# Designing a minibinder for a Chryseobacterium protein

The target is a T9SS type A sorting domain-containing protein from Chryseobacterium.

Target sequence: MKKNHPNAFRQETVFSIDLEEKSAVSIELFEADGKKLFSVLNHQNLSAGKQEIKISRNQLDSGIYTAKITIENSKGEFIENIEVIVH

Starting minibinder, 91 residues: SEVDEIIEAGYDVSVDYDGDIAYLIIQAPPVLIDNSDTSVPVPESDVILLPDGKTYELTPENTVYVDLFEKDGEKYVQFTLEIKLILIEDN

Computed backbone of the complex, before any changes:
């Protein structure tokens, strides 16, 4: 069982990624108009398996953002864009 | 131990115990957002000895927390890796 939440009512769960092997993961956050805000992960090594990425924010306005996820592993580079909703 | 090695490398390590489940929590120091070249180590072994003296199996279930904050007009990011562990036991 997952323990007591640090702030479950205000937590912003962003994405889940399923890694077939250990990978370097980068995540860049963009505004709805395509303007890059910042990098939130930069070549972070993550183990194989299901990885849950939660962005706990103090400085993001509420709205819809795009997260560009870059996964680098032994088979190359994979890029995925997903929508992120900040409340 | 591997926990001690991670602490000596400059990361904060804590463990949350919940019955047969534990969460290994590794937190990197904050870095400037525009130059974040920091990673949090992932244990290499399938098993780890925790401070309670017991051995746990690493599961593939991980959560990465990204905390964004501002200090003195600069924007920072701080990574925390939370790894779900299961007690290796016979009960």

All structures and binding outcomes here are computed predictions, not laboratory measurements.

## 1. What does threonine do at loop position 36?

S36T is predicted to be neutral. The binder's Ser36 only grazes target Ser39 and Asn42, while Thr36 forms a backbone hydrogen bond to that asparagine, with no evident benefit. The starting design remains the baseline, the best design so far and the one each new mutation is built on.

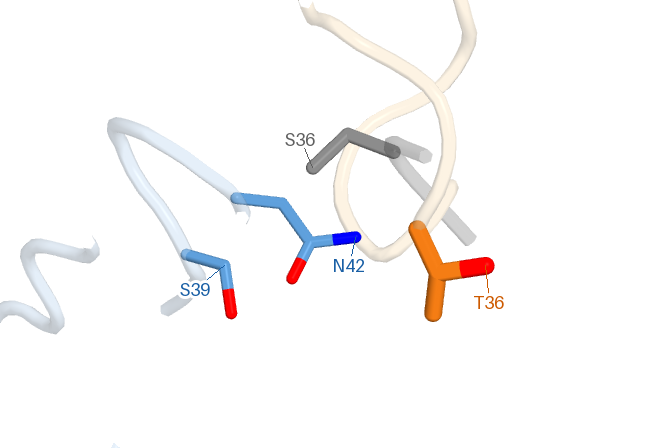
S36T beside target Ser39 and Asn42, with the old side chain in gray, the new one in orange and target residues in blue. Dashes in these pictures mark polar contacts in a single prediction; the text counts only contacts that most of the models share.

## 2. Does the charge on binder Asp18 matter?

D18N leaves predicted affinity about the same. Asp18 brushes target Met1, Lys2 and Lys3, whereas the uncharged asparagine makes no lasting contact. Any attraction to those lysines seems unimportant, and the baseline keeps aspartate.

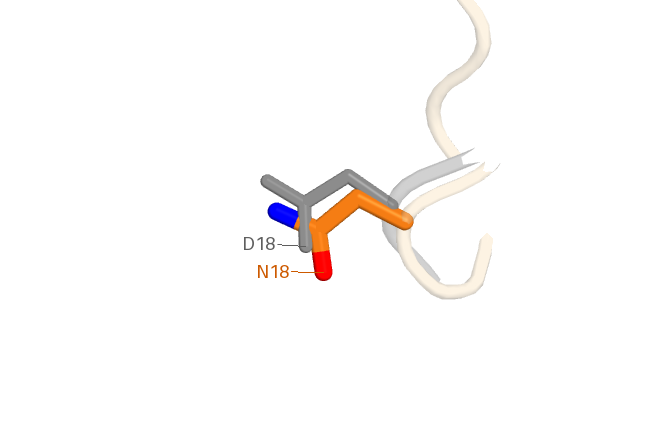
D18N with the old binder laid onto the new pose and no target residue near enough to draw.

## 3. How does isoleucine fit at position 64?

V64I is predicted to be harmless. In the binder's fifth strand, both residues rest against target Leu41, Leu46 and Ile53 and share backbone hydrogen bonds with target Glu52 and Lys54. This hydrophobic patch apparently accepts an extra carbon without rewarding it, so valine stays.

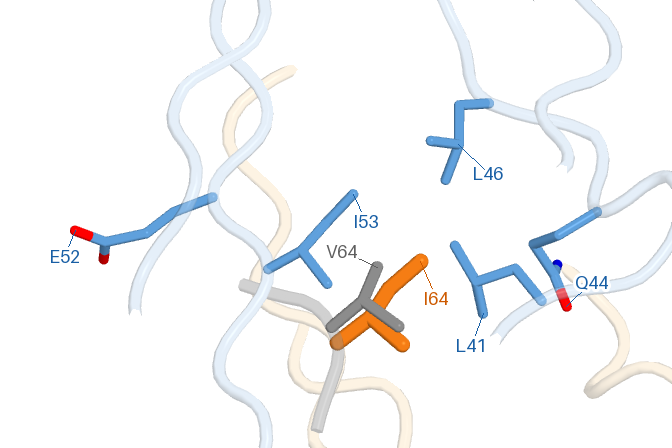
V64I with target Leu41, Gln44, Leu46, Glu52 and Ile53.

## 4. What if binder Glu70 becomes an amide?

E70Q is predicted to weaken binding and is dropped. Glu70 makes only glancing contact with target Gln59, and the glutamine design cannot be placed on the target with confidence. The contacts therefore do not explain the result.

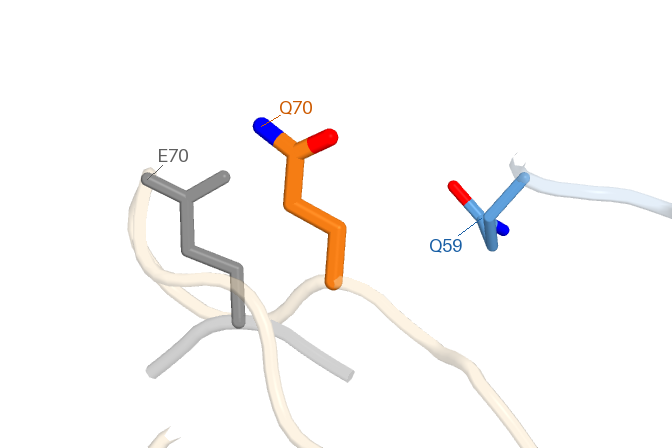
E70Q near target Gln59.

## 5. Does position 69 need an aromatic ring?

F69T is predicted to be neutral. The binder's Phe69 skims target Gln59, and threonine has no stable partner. Binder Val64 and Leu68 also lose their packing against target Leu41 and Leu60, respectively, at no apparent cost. The baseline is unchanged.

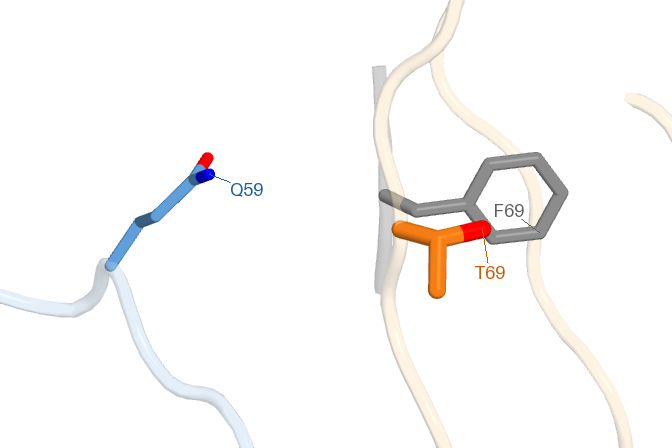
F69T near target Gln59.

## 6. What does proline do in the second strand?

With I21P, predicted affinity holds steady. Proline often disrupts strands, but neither residue consistently touches the target here. Binder Asn62 loses its hydrogen bond to target Gln51 without an evident penalty, and the baseline keeps isoleucine.

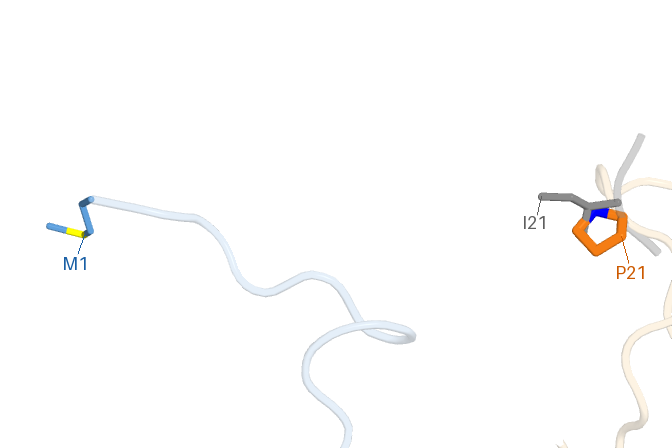
I21P with target Met1.

## 7. What if binder Pro60 becomes glycine?

P60G brings a large predicted gain and becomes the baseline. Pro60 sits in a loop, in faint contact with the target from Ala48 to Gln51. Gly60 forms a backbone-to-backbone hydrogen bond with target Lys50, and binder Asn62 now does too. Farther away, binder Phe79 trades target Val40 for Gln44.

Proline has a restricted backbone and no amide hydrogen to donate. Glycine offers both flexibility and that hydrogen, which probably lets the pairing between binder and target strands extend into the loop.

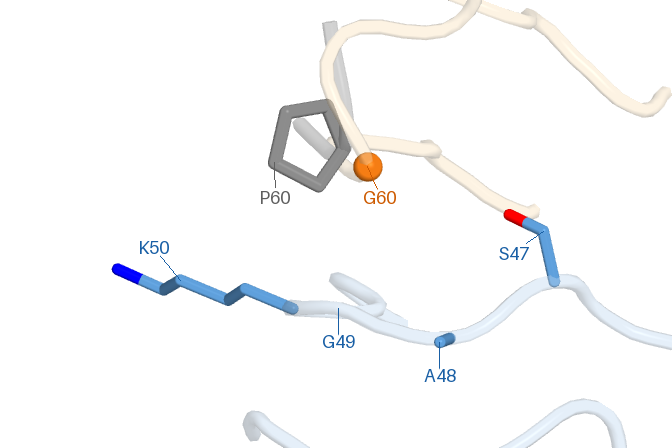
P60G beside target Ser47, Ala48, Gly49 and Lys50.

## 8. How does asparagine compare with leucine at position 68?

L68N is predicted to be deleterious. The binder's Leu68 lies against target Phe38, Gln59 and Leu60, and its backbone hydrogen-bonds to target Ser56. Asparagine bonds to that serine's backbone and still touches the glutamine, but gives up the hydrophobic partners. That lost packing is the likely cost, and leucine stays.

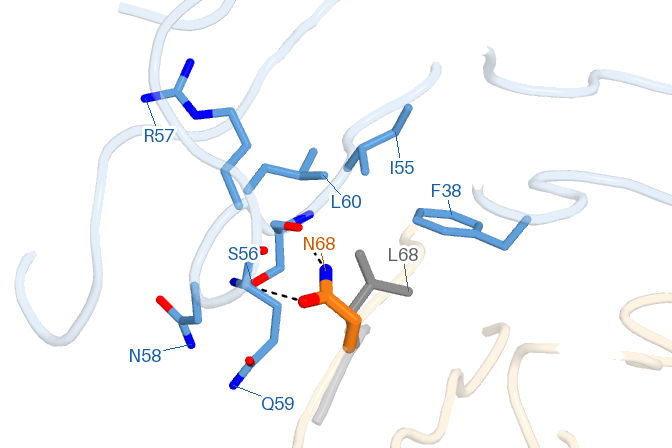
L68N with target Phe38 and the stretch from Ile55 to Leu60.

## 9. What happens when binder Thr38 swaps its hydroxyl for a methyl?

T38V is predicted to strengthen binding and is carried forward. Thr38 hydrogen-bonds to the backbone of target Val40, whereas Val38 pairs its own backbone with those of target Ser39 and Leu41. The surrounding loop also reaches target Leu37, through packing by binder Ile33 and backbone bonds from binder Asn35 and Ser36. Removing the hydroxyl may free the loop to lie along the target strand.

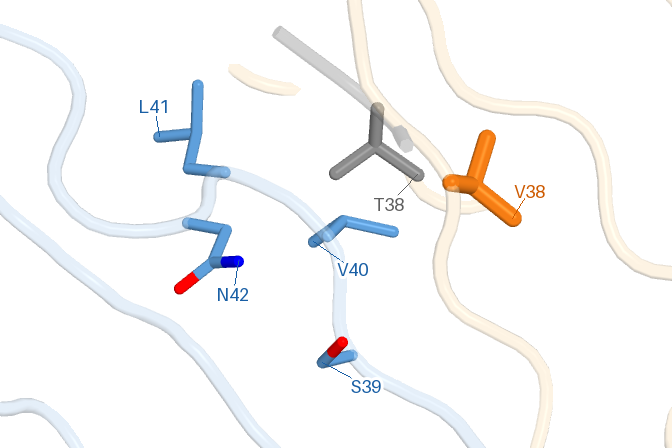
T38V with target Ser39, Val40, Leu41 and Asn42.

## 10. Can serine stand in for binder Asn62?

Predicted affinity falls with N62S, so asparagine stays. Serine keeps the backbone pairing with target Lys50 and Glu52 and still hydrogen-bonds to target Gln51, but no longer packs against it. The binder shifts, and the loop around its Val38 leaves target Leu37 while picking up target Asn42 and Gln44. Asparagine's longer reach may help seat this end of the strand.

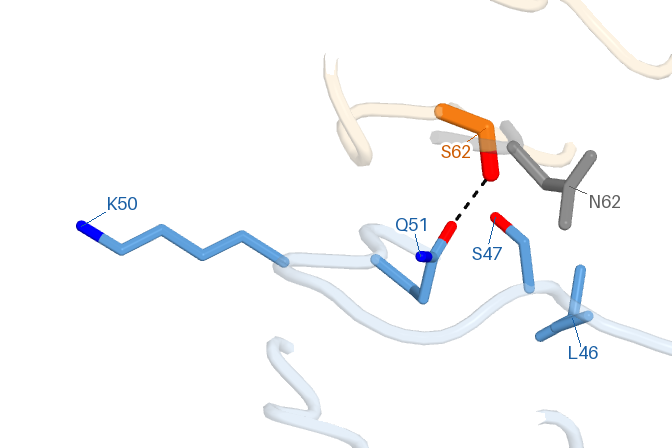
N62S among target Leu46, Ser47, Lys50 and Gln51.

## 11. What does lysine do at position 68?

L68K produces a large predicted loss and is discarded. Like leucine, lysine lies against target Phe38 and Gln59, but its backbone hydrogen bond goes to Gln59 instead of target Ser56. The binder moves, releasing target Leu37 and adding contacts with target Gln44 and Asn45. Together with L68N, this suggests that polar or charged groups suit the greasy surface around target Phe38 poorly.

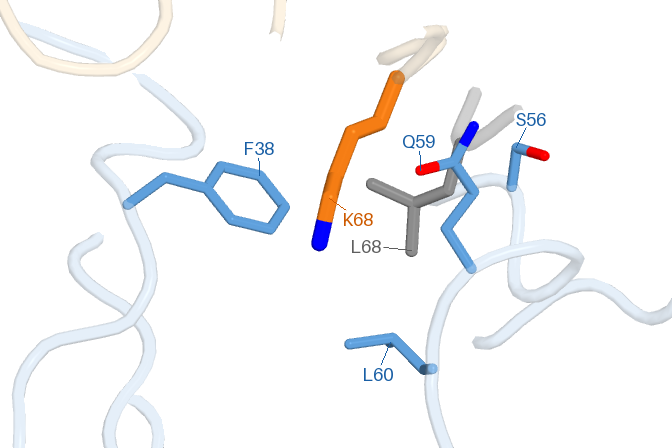
L68K with target Phe38, Ser56, Gln59 and Leu60.

## 12. What if position 63 becomes more hydrophobic?

T63I is predicted to be harmful. The binder's Thr63 contacts target Glu52 and Lys54, while isoleucine keeps only the lysine. The binder's loops lose target Leu37 but gain hydrogen bonds to target Asn42, Gln44 and Lys50. A small polar side chain plausibly fits better beside charged partners, and threonine is retained.

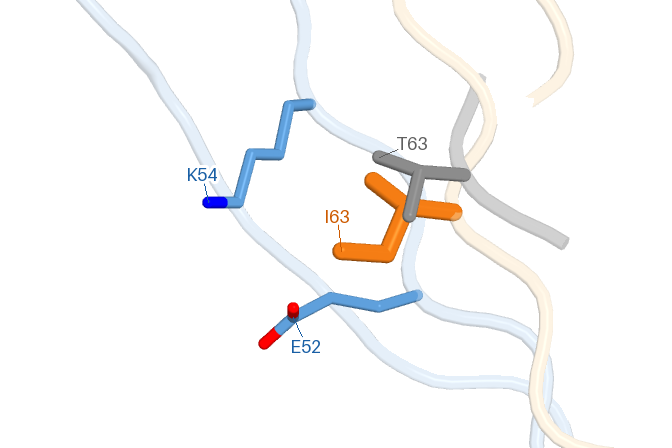
T63I opposite target Glu52 and Lys54.

## 13. How does arginine compare with binder Phe79?

F79R is predicted to be beneficial and joins the baseline. Phe79, in the sixth strand, leans on target Val40 and Leu41. Arginine instead hydrogen-bonds to the backbone of target Ser39 and Val40, and its long, donor-rich side chain probably suits the carbonyls there.

Binder Ser36 now engages target Phe38 and Ser39, and binder Asp37 bonds to target Asn42. The contacts with target Leu37 vanish here too, so they appear dispensable.

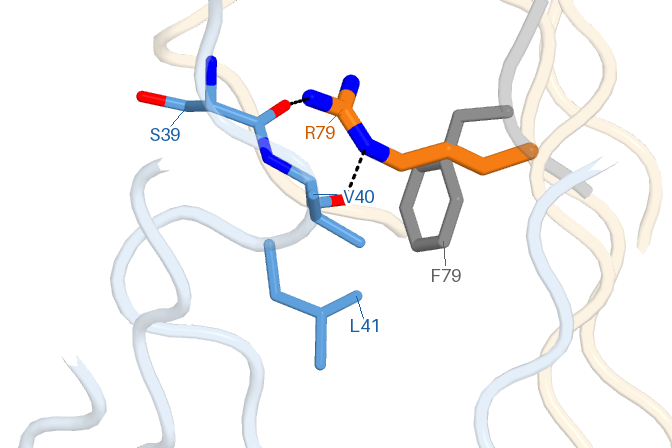
F79R beside target Ser39, Val40 and Leu41.

## 14. How does proline at position 60 fare in this background?

G60P makes predicted affinity fall sharply, and glycine stays. The backbone bond between binder Gly60 and target Lys50 gives way to one with target Gln51. Elsewhere, binder Ser36 exchanges target Phe38 and Ser39 for Asn42, and binder Asp37 loses a salt bridge to target Lys36. This mirrors P60G and supports the idea that backbone chemistry governs this position.

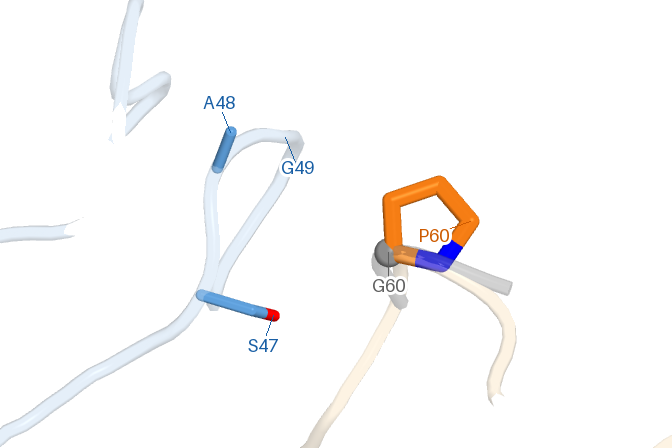
G60P next to target Ser47, Ala48 and Gly49.

## 15. What do methionine at 33 and tyrosine at 42 do together?

I33M/V42Y is predicted to be helpful, and both loop mutations enter the baseline. Binder Met33 rests on target Phe38, as isoleucine does. Binder Val42 touches only target Asn45, while Tyr42 spreads across target Asn45, Leu46 and Ser47 and hydrogen-bonds to the serine.

Binder Val64 and Val77 gain packing against target Leu41 and Phe38, respectively, while binder Glu44 and Leu81 let go of target Lys22 and Gln44. Tyrosine's broad ring and hydroxyl seem suited to this partly polar surface, but neither mutation is tested alone, so neither can take the credit.

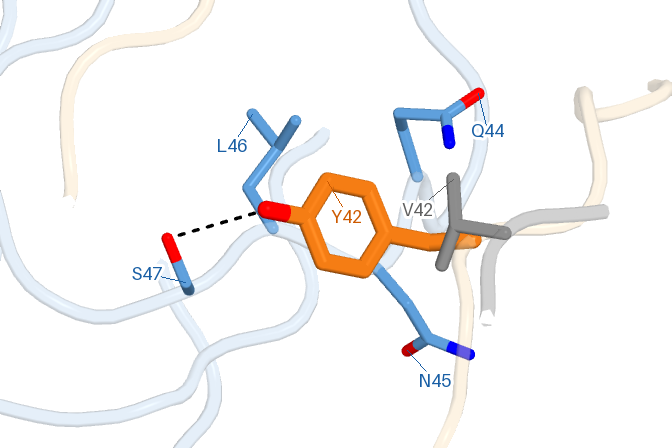
V42Y with target Gln44, Asn45, Leu46 and Ser47.

## 16. What if phenylalanine returns to position 79?

R79F is predicted to be strongly deleterious, so arginine remains. The ring contacts target Leu41 and Gln44 but cannot replace arginine's hydrogen bonds to the backbone of target Ser39 and Val40. Binder Ser36 and Asp37 also lose contacts with target Ser39, and the salt bridge to target Lys36 breaks. New bonds to target Asn42 and Ser56 apparently do not compensate, suggesting that arginine also helps organize the neighboring loop.

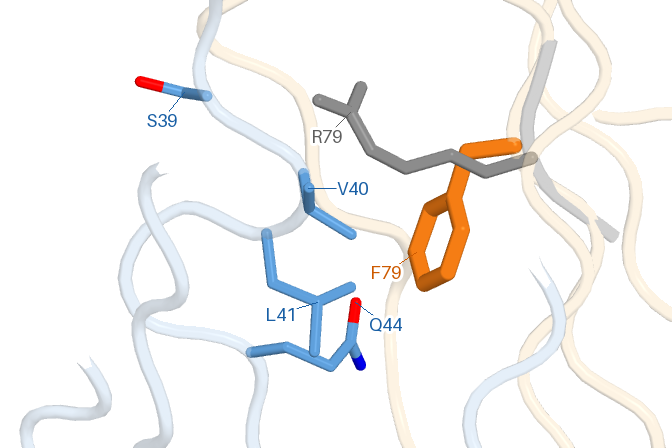
R79F with target Ser39, Val40, Leu41 and Gln44.

## 17. Does side-chain size matter at position 40?

V40I is predicted to be neutral, and valine stays. Both loop residues hydrogen-bond to target Gln44 through their backbone, which may be why the extra carbon matters little. Binder Ser36 stops packing against target Ser39, without evident effect.

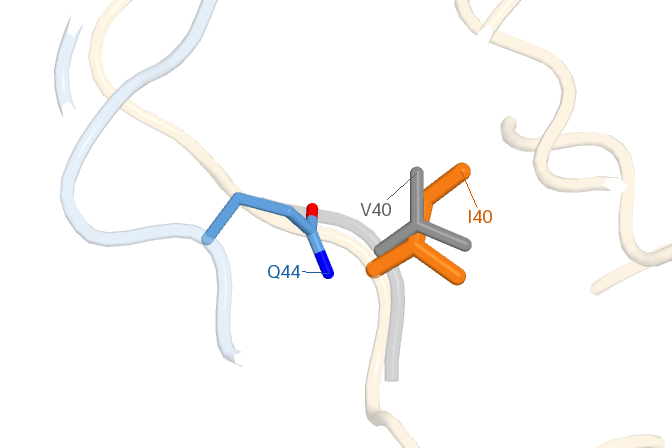
V40I beside target Gln44.

## The final design

The best design is the one from step 15, carrying I33M/T38V/V42Y/P60G/F79R. It is predicted to bind far better than the start, and its interface is modelled with confidence.

Final sequence: SEVDEIIEAGYDVSVDYDGDIAYLIIQAPPVLMDNSDVSVPYPESDVILLPDGKTYELTGENTVYVDLFEKDGEKYVQRTLEIKLILIEDN

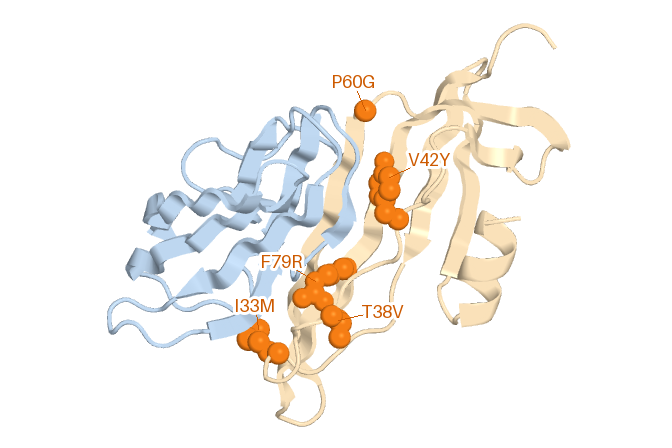
The final complex, with the target in pale blue, the binder in pale orange and side chains that differ from the start as orange spheres.

## What this target wants from a binder

The predictions favor a binder that pairs its backbone with the target strand from Lys50 to Ser56. Binder Gly60, Asn62, Val64 and Val66 supply that pairing. Along this stretch, glycine is favored at 60, asparagine at 62 against target Gln51, and threonine at 63 beside target Glu52 and Lys54.

Hydrophobic side chains are favored alongside the paired strands. Valine or isoleucine at binder position 64 covers target Leu41 and Ile53, while binder Leu68 joins Met33 and Val77 around target Phe38.

The backbone of target Ser39 and Val40 is best served, among the variants tried, by arginine at binder position 79. In the adjoining binder loop, valine is favored over threonine at 38, Asp37 meets the charge of target Lys36, and Met33 and Tyr42 are favored as a pair.

The predictions argue most strongly against proline at binder position 60, lysine at 68 and phenylalanine at 79. They also disfavor serine at 62, isoleucine at 63, asparagine at 68 and, for unclear reasons, glutamine at 70.